The target was a helix-turn-helix transcriptional regulator from Leuconostoc.

Target sequence: MSVTAERIQTLRQQKKLTQSELADLVGTTRVTIGRIERDINKPSIGMLSLIADALDTTMDYLQGKTNDSRPYKSMNDIVHSSFRPLYEQQSKIKRISNLFSTKSNNSVIDLDIKDIFDDENFNLLYNGNELTTDDVKKLNAFLHAYF

Starting minibinder sequence: SYEERFNKILQRKVKKALKFIAKYAKQIIKASVPERIIKLKDLVQGLEFIFILDPTEKFKKLISLAKKALKNAKDPKEAKKLLKELIKIAKS

In silico complex, binder last:
């Protein structure tokens, strides 16, 4: 069981919240919370952020990057935990988006498929159809095994 | 789209940050002068970083008020006045 699943369940129980009550606070379903707590599904960055807010803790604690579950005590804490990751993702997305720009059509573009598959902020399409989360997981697992 | 999803997450985090900013400013009002200076520097830097992602008039006003409060950190009456206005903007 991942540290994230364990810490979400532990904090929810410490706050005496049911899975349904946590789901309501986050704006998702009880089933989704249950799957996350059983380590069946990994929450997206957005979902994890909402769970951290509802449990009055930090994304860093839920991700196992610290053992301190206390909420933010400074602006630096909020920036580091909540805004710097968004800034870095926006910069990565802008860099990848620029690779598909028509500005310079004369260069070979190096694209690391792992950057796309590991980033939940991309919608992957095949023949114009959006791949499901399961489809993406299967494709990523196949590529990992193949290489 | 990615941009719509990113903005929804950003705005939810901004909303949470504004609630913290209001609480943090109340702590700064009660702080000793050395602690007030440290926290105001932290507040200015944090507001400036959020502004990179969310360049609204609200954050522009918050930064201006925080900088003025920092310049006046040794004057508890003036710092309190500026921080109360900052709290009002953060909650608006």
């Amino acid at each position: 069981m991942s540290v994230t699943a364990e810490r979400i369940q532990t904090l929810r129980q410490q706050k005496k919240l049911t899975q349904s009550e946590l789901a309501d606070l986050v704006g998702t379903t009880r089933v989704t919370i249950g799957r996350i707590e059983r380590d069946i599904n990994k929450p997206s960055i957005g979902m994890l952020s909402l769970i951290a807010d509802a449990l009055d803790t930090t994304m860093d604690y839920l991700q196992g990057k610290t053992n301190d579950s206390r909420p933010y005590k400074s602006m630096n804490d909020i920036v580091h935990s909540s805004f710097r990751p968004l800034y870095e993702q926006q910069s990565k997305i802008k860099r990848i988006s620029n690779l598909f720009s028509t500005k310079s059509n004369n260069s070979v573009i190096d694209l690391d498929i792992k950057d796309i598959f590991d980033d939940e902020n991309f919608n992957l399409l095949y023949n114009g159809n959006e791949l499901t989360t399961d489809d993406v997981k299967k494709l990523n697992a196949f590529l990992h095994a193949y290489f | 789209s990615y941009e719509e999803r990113f903005n929804k997450i950003l705005q939810r985090k901004v909303k949470k940050a504004l609630k913290f900013i209001a609480k943090y400013a109340k702590q700064i009002i009660k702080a000793s002068v050395p602690e007030r200076i440290i926290k105001l520097k932290d507040l200015v830097q944090g507001l400036e970083f959020i502004f990179i992602l969310d360049p609204t008039e609200k954050f522009k006003k918050l930064i201006s008020l925080a900088k003025k409060a920092l310049k006046n950190a040794k004057d508890p009456k003036e710092a309190k006045k500026l921080l109360k206005e900052l709290i009002k903007i953060a909650k608006s």

All structures and effects on binding described here were computed, not measured.

Tyr2 to His, in the first helix of the starting binder, left predicted binding about where it was. The tyrosine had rested against the target's Ile93 and Asn121, whereas the histidine found no lasting partner. Giving up those contacts cost little, which suggested that they contributed little in this setting. The starting sequence remained the running best.

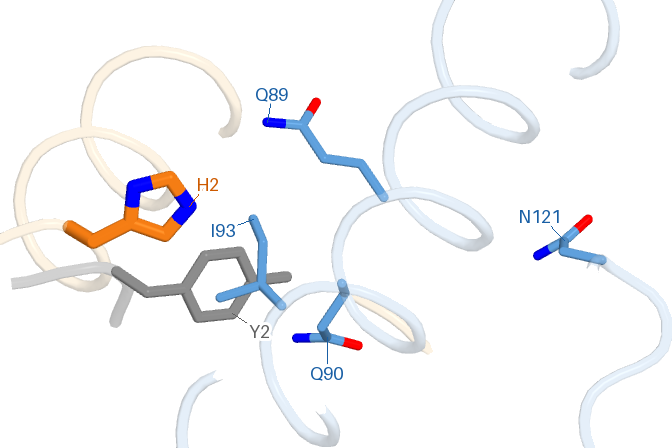
Tyr2 to His, with the old side chain in gray, the new one in orange, and target residues Gln89, Gln90, Ile93 and Asn121 in blue. Here and below, any dashes link polar atoms that lie close in one sampled model; a bond that most other predictions lack is treated as absent in the text.

The design carrying Lys13 to His, further along the first helix, came out roughly level in predicted affinity and was not kept. Lysine had hydrogen-bonded to the target's Ser49 while lying against Ser82, Phe83 and Leu86. Histidine preserved that packing and bonded to Ser82 instead, although binder Ile9 lost touch with target Leu86. One serine partner may have compensated for the other.

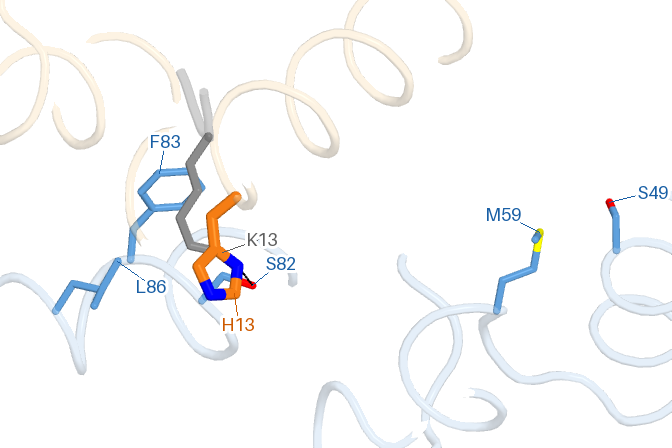
Lys13 to His, shown with target residues Ser49, Ser82, Phe83 and Leu86.

Predicted binding after Gly46 to Val, in the binder's second helix, was far weaker. The glycine had only grazed the target's Met75 and Val79, and with valine the binder could not be placed reliably on the target. Glycine has no side chain, so a plausible reading is that the helix approached too closely here to fit a branched one.

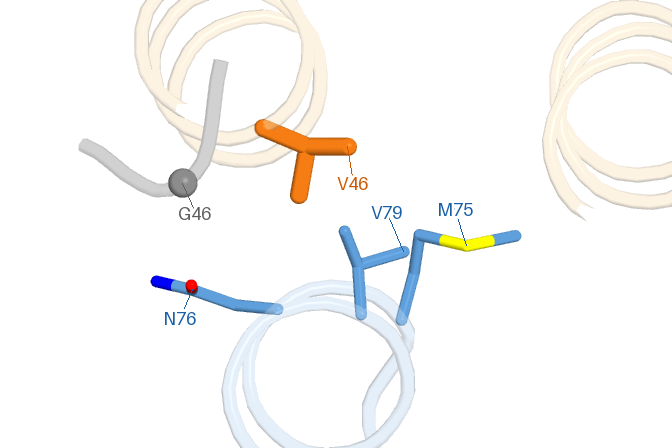
Binder Gly46 to Val, beside the target's Met75, Asn76 and Val79.

Phe20 to Met, when placed in the first helix of the running best, shifted predicted binding unfavorably. The ring had spread across the target's Tyr72, Lys73, Ser74, Met75 and Ile78, of which methionine reached only Ile78. Binder Lys13 also moved toward target Ser49 and Ser82 and away from Leu86. A slim, flexible chain apparently could not replace a broad aromatic face.

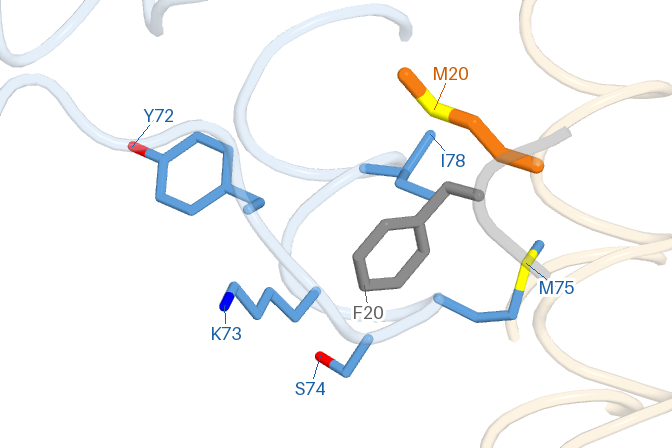
Phe20 to Met, with the target's Tyr72, Lys73, Ser74, Met75 and Ile78.

The design with Val14 to Pro, midway along the first helix, showed a large loss of predicted affinity. Valine had touched the target's Phe83, but the proline design gave no trustworthy bound arrangement. Proline lacks the backbone amide hydrogen that a helix relies on, so the damage probably came from distorting the helix.

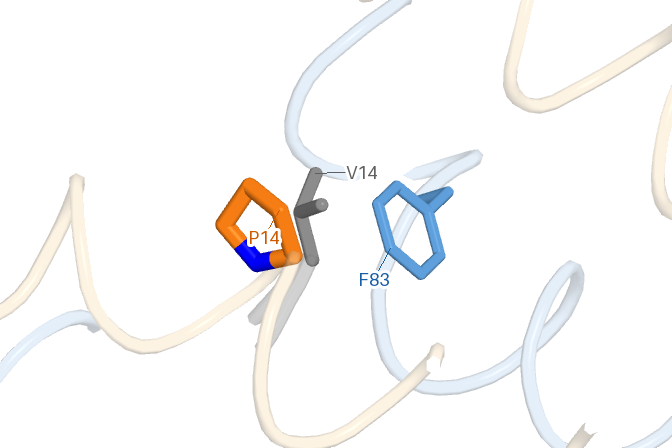
Val14 to Pro, overlaid on the earlier design's pose beside target Phe83.

Binding after Ala17 to Leu, also in the first helix, was predicted to be stronger. Alanine had reached only the target's Phe83, while leucine spanned Phe83 and Met75, probably filling spare room between these hydrophobic side chains. Contacts shifted elsewhere too: binder Arg12 gained a hydrogen bond to the backbone of target Leu25, for example, and binder Val14 left target Phe83. This design became the running best.

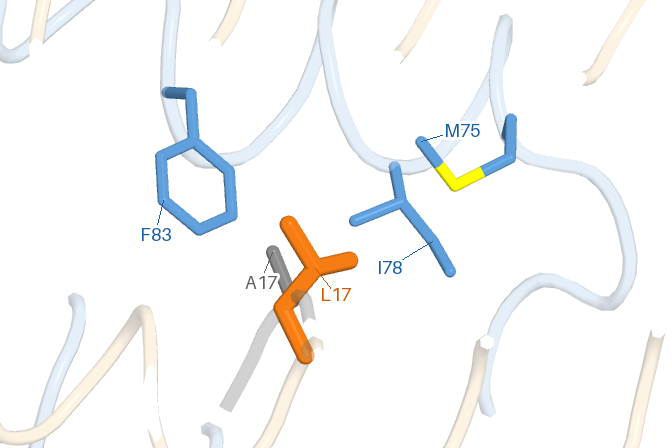
Ala17 to Leu, among target residues Met75, Ile78 and Phe83.

Leu47 to His, introduced into the second helix of the new running best, lowered predicted binding. Leucine had sat against the target's Met75, which histidine scarcely brushed. Methionine's greasy side chain likely suited a hydrocarbon neighbor better than a polar ring, and a new contact between binder Leu17 and target Ile78 did not make up the difference.

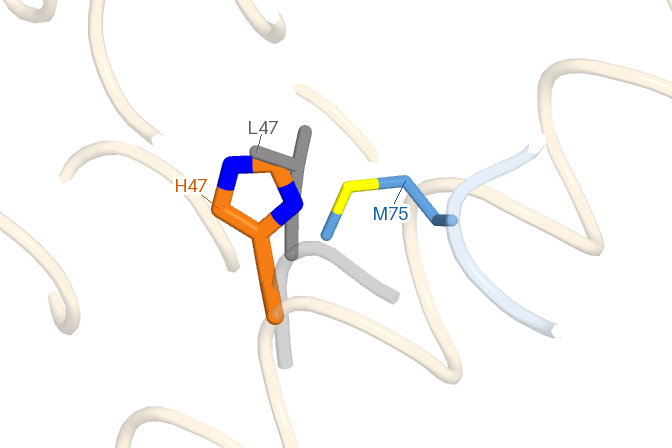
Leu47 to His, next to the target's Met75.

The design bearing Tyr2 to Phe, at the start of the first helix, lost predicted affinity. In the running best, tyrosine lay against the target's Gln90 and Ile93. Phenylalanine kept Ile93 but exchanged Gln90 for Phe122, and binder Lys13 lost a hydrogen bond to target Ser82. Since histidine had been tolerated, this position may have preferred a ring with some polarity.

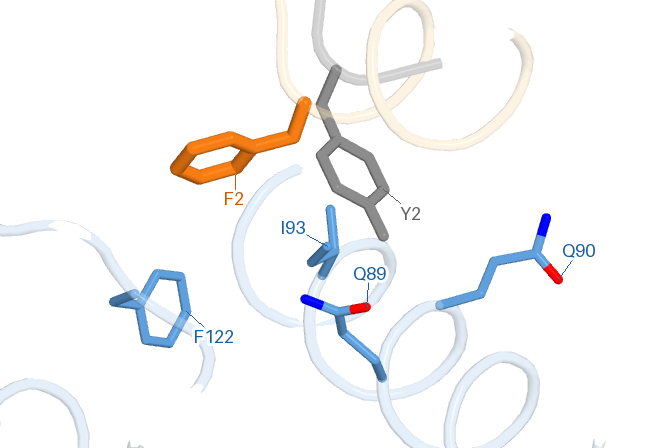
Tyr2 to Phe, with target residues Gln89, Gln90, Ile93 and Phe122.

Computed binding after Lys13 to Glu was much weaker. In the running best, this first-helix lysine formed a salt bridge with the target's Asp53 and hydrogen bonds with Ser49 and Ser82. Glutamate lost these while still touching target Phe83 and Leu86, and binder Ile9 came away from target Gly46 and Leu50. The earlier histidine result suggested that lysine itself was not essential, so the likelier problem was a negative charge near Asp53 together with the missing hydrogen bonds.

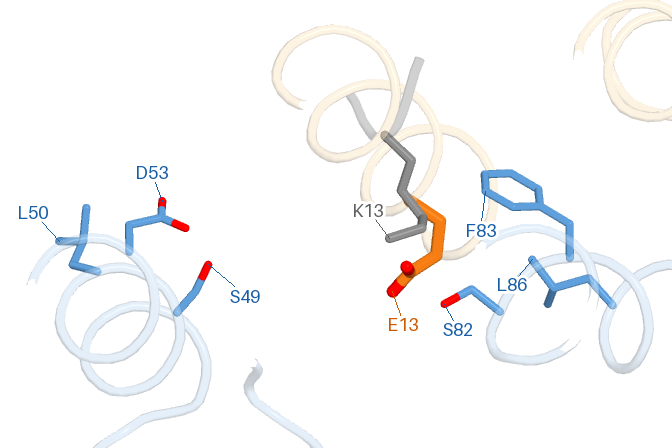
Lys13 to Glu, shown with the target's Ser49, Asp53, Ser82, Phe83 and Leu86.

Phe20 to Tyr, when placed in the running best, left predicted binding essentially unchanged and was not carried forward. The new ring still covered the target's Lys73, Met75 and Ile78, dropping Ser74 but adding a hydrogen bond to the Lys73 backbone. Set beside the methionine result, this suggested that aromatic coverage mattered most. A new hydrogen bond often brings little, because it replaces one with water.

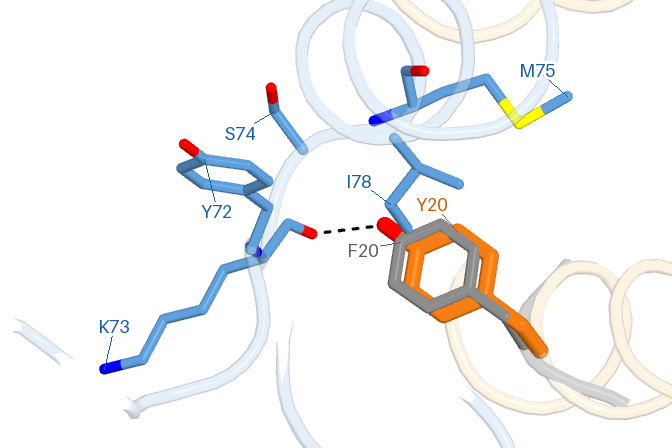
Phe20 to Tyr, alongside target residues Lys73, Ser74, Met75 and Ile78.

The design with Phe6 to Val, early in the first helix, fell in predicted affinity. Phenylalanine had contacted the target's Leu86 and Gln90, whereas valine retained only Gln90, and binder Tyr2 slipped off that same glutamine. The smaller side chain was probably too short to reach the hydrophobic surface of Leu86.

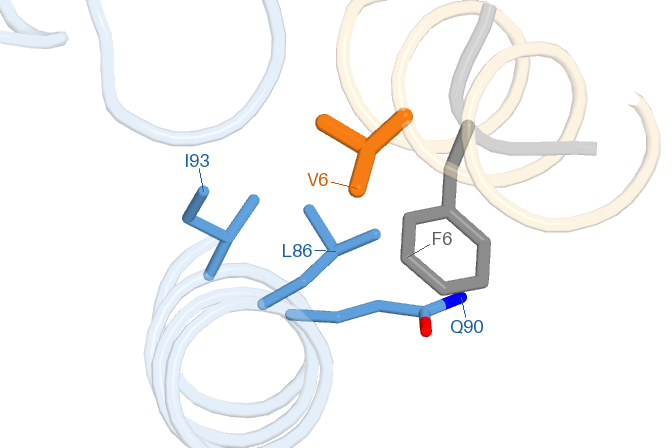
Phe6 to Val, near the target's Leu86, Gln90 and Ile93.

Modelled binding after Leu10 to Ile, one helical turn further on, was stronger. Leucine had leaned on the target's Phe83, while isoleucine engaged Leu86 and Tyr87. The two are isomers, so the gain presumably came from shape, with isoleucine branching closer to the backbone. Among other adjustments, binder Phe6 picked up target Tyr87 and binder Phe49 picked up target His80, while binder Lys13 let go of target Ser82. Ile10 joined Leu17 in the running best.

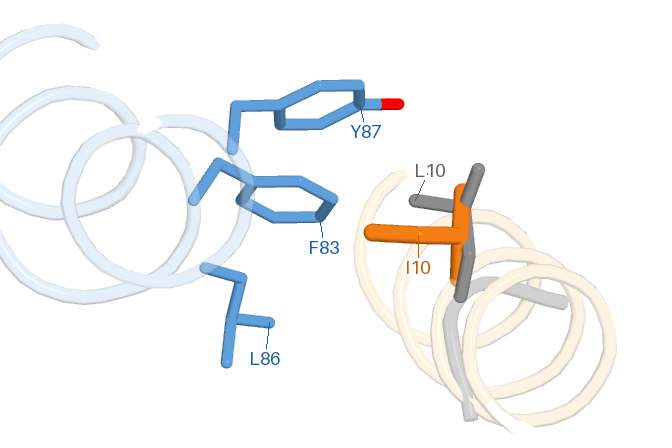
Leu10 to Ile, with target residues Phe83, Leu86 and Tyr87.

Gln45 to Glu, in the second helix of that running best, made little difference to predicted binding and was not adopted. Glutamine had only skimmed the target's Asn76, and glutamate formed a hydrogen bond with it. The cost of drawing a charged group partly out of water may have cancelled the benefit.

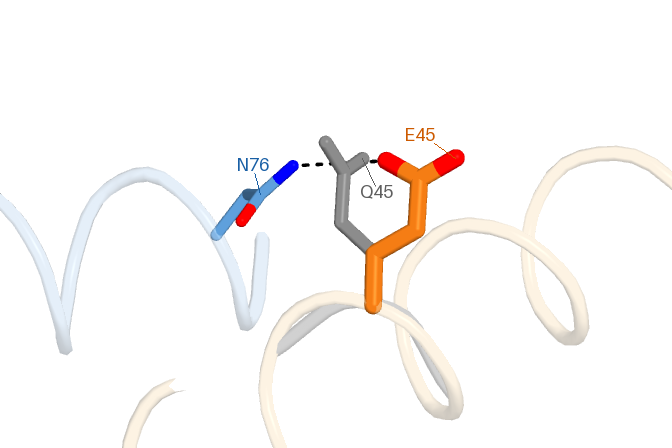
Gln45 to Glu, beside the target's Asn76.

The design that revisited Tyr2 to His, now alongside Ile10 and Leu17, gained predicted affinity and became the running best. Tyrosine had lain against the target's Gln90 and Ile93, whereas histidine touched Asn121. Meanwhile binder Glu3 settled against target Ile93 and Lys94, and binder Phe6 traded target Tyr87 for Ile45. The smaller ring may have let this end of the helix seat differently. The same mutation had been neutral at the outset, so its value depended on the surrounding sequence.

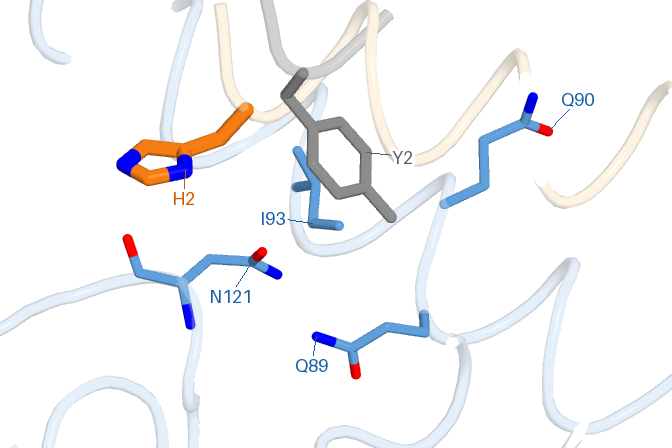
Tyr2 to His, shown with the target's Gln89, Gln90, Ile93 and Asn121.

Binding after Ile9 to Tyr, in the first helix, was predicted to be far weaker. Both side chains contacted the target's Gly46 and Leu50, so the local contacts did not explain the size of the drop. Binder Glu3 and Phe6 lost the contacts they had just gained, hinting that the bulky ring had nudged the helix out of position.

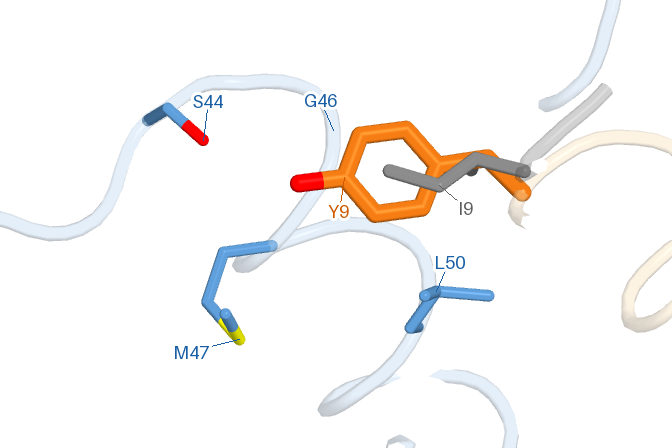
Ile9 to Tyr, with target residues Ser44, Gly46, Met47 and Leu50.

Asn7 to Thr, when placed in the first helix of the running best, held predicted binding about steady. Asparagine had hydrogen-bonded to the target's Gln90, and threonine did the same. Either small polar side chain seemed able to serve the glutamine, and the running best kept Asn7.

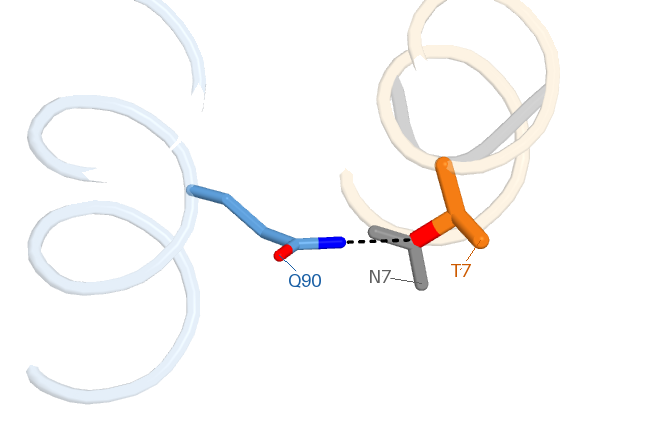
Asn7 to Thr, next to target Gln90.

The design with Asn7 to Leu showed a loss of predicted affinity. Leucine resembles asparagine in outline, but its side chain cannot hydrogen-bond, and it made no stable contact with Gln90 or any other target residue. Binder Glu3 also lost target Ile93 and Lys94. Together with the threonine result, this pointed to the bond with Gln90 as the useful feature.

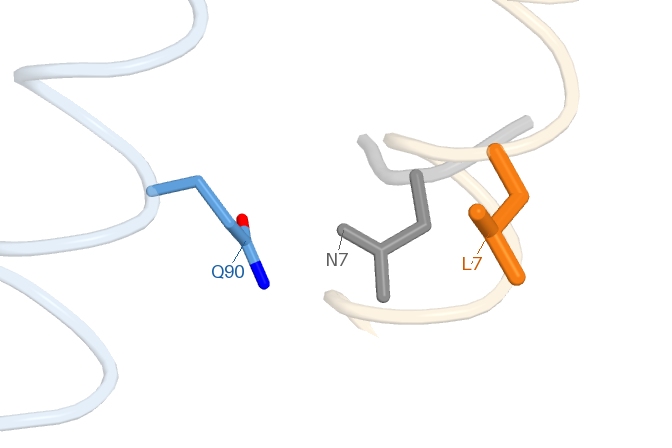
Asn7 to Leu, next to target Gln90.

Predicted binding after Lys16 to Asp, in the first helix, was about the same, and the mutation was not kept. Lysine had rested against the target's Asp53, and aspartate put a like charge close to it, while binder Leu17 gained target Val79. The contacts did not explain why repulsion cost so little, though water may have screened the charges better here than at binder position 13.

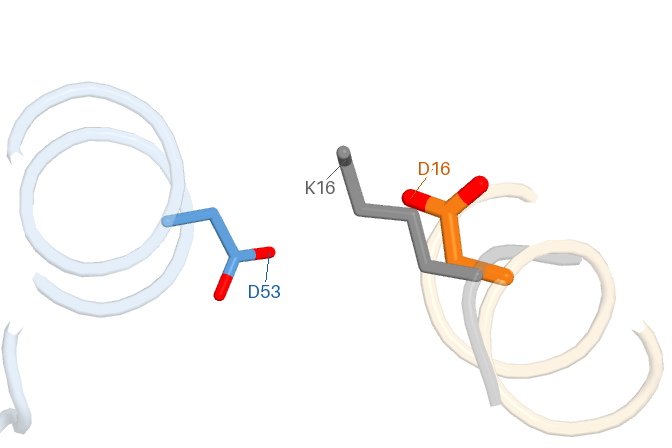
Lys16 to Asp, beside the target's Asp53.

Ile10 to Val, when placed in the running best, shifted predicted binding unfavorably. Isoleucine by now touched the target's Leu86, Tyr87 and Gln90, but valine, one carbon smaller, held only Tyr87. Binder Glu3 again lost target Ile93 and Lys94, and binder Phe6 moved from target Ile45 to Tyr87. Since leucine had also done less well, the position seemed to need both the size and the branching of isoleucine.

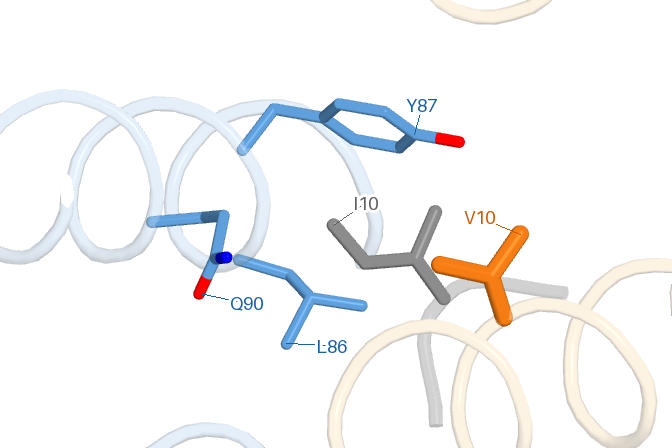
Ile10 to Val, with the target's Leu86, Tyr87 and Gln90.

The best design overall combined Tyr2 to His, Leu10 to Ile and Ala17 to Leu. It was predicted to bind far better than the starting minibinder, and its interface was modelled with confidence.

Final sequence: SHEERFNKIIQRKVKKLLKFIAKYAKQIIKASVPERIIKLKDLVQGLEFIFILDPTEKFKKLISLAKKALKNAKDPKEAKKLLKELIKIAKS

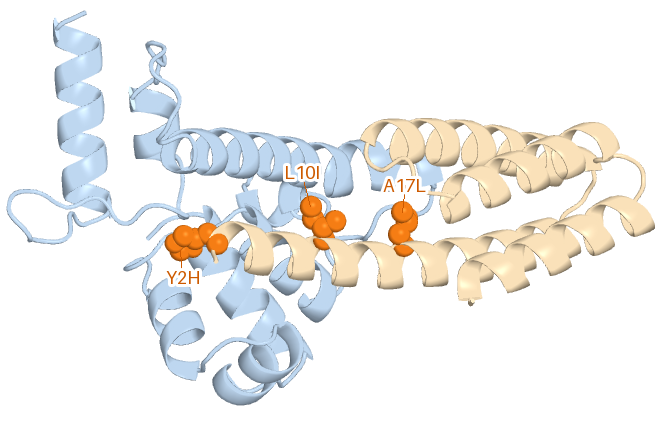
The whole final complex, with the target in pale blue, the binder in pale orange, and the side chains that differ from the start as orange spheres.

Taken together, the predictions favored a binder whose first two helices covered the target's hydrophobic surface at Met75, Ile78, Val79, Phe83, Leu86 and Tyr87. On the binder's first helix, that meant a large hydrophobic side chain such as Phe6, isoleucine at position 10, leucine at 17 and an aromatic ring at 20. On the second, it meant glycine at 46 and a nonpolar Leu47. Binder Asp42, Leu43, Phe49, Ile50 and Leu53, along with Asp54 in the following loop, also lined the interface, but their preferences went untested.

Around that core, the predictions favored polar binder residues: histidine at position 2 once Ile10 and Leu17 were present, a hydrogen-bonding partner for target Gln90 at 7, and at 13 a side chain able to bond with target Ser49 or Ser82. They disfavored a negative charge at binder position 13, proline at 14, and added bulk at 9 or 46 most strongly. Smaller side chains at 6 or 10, nonpolar replacements at 2 or 7, a polar ring at 47 and loss of the ring at 20 were also predicted to weaken binding.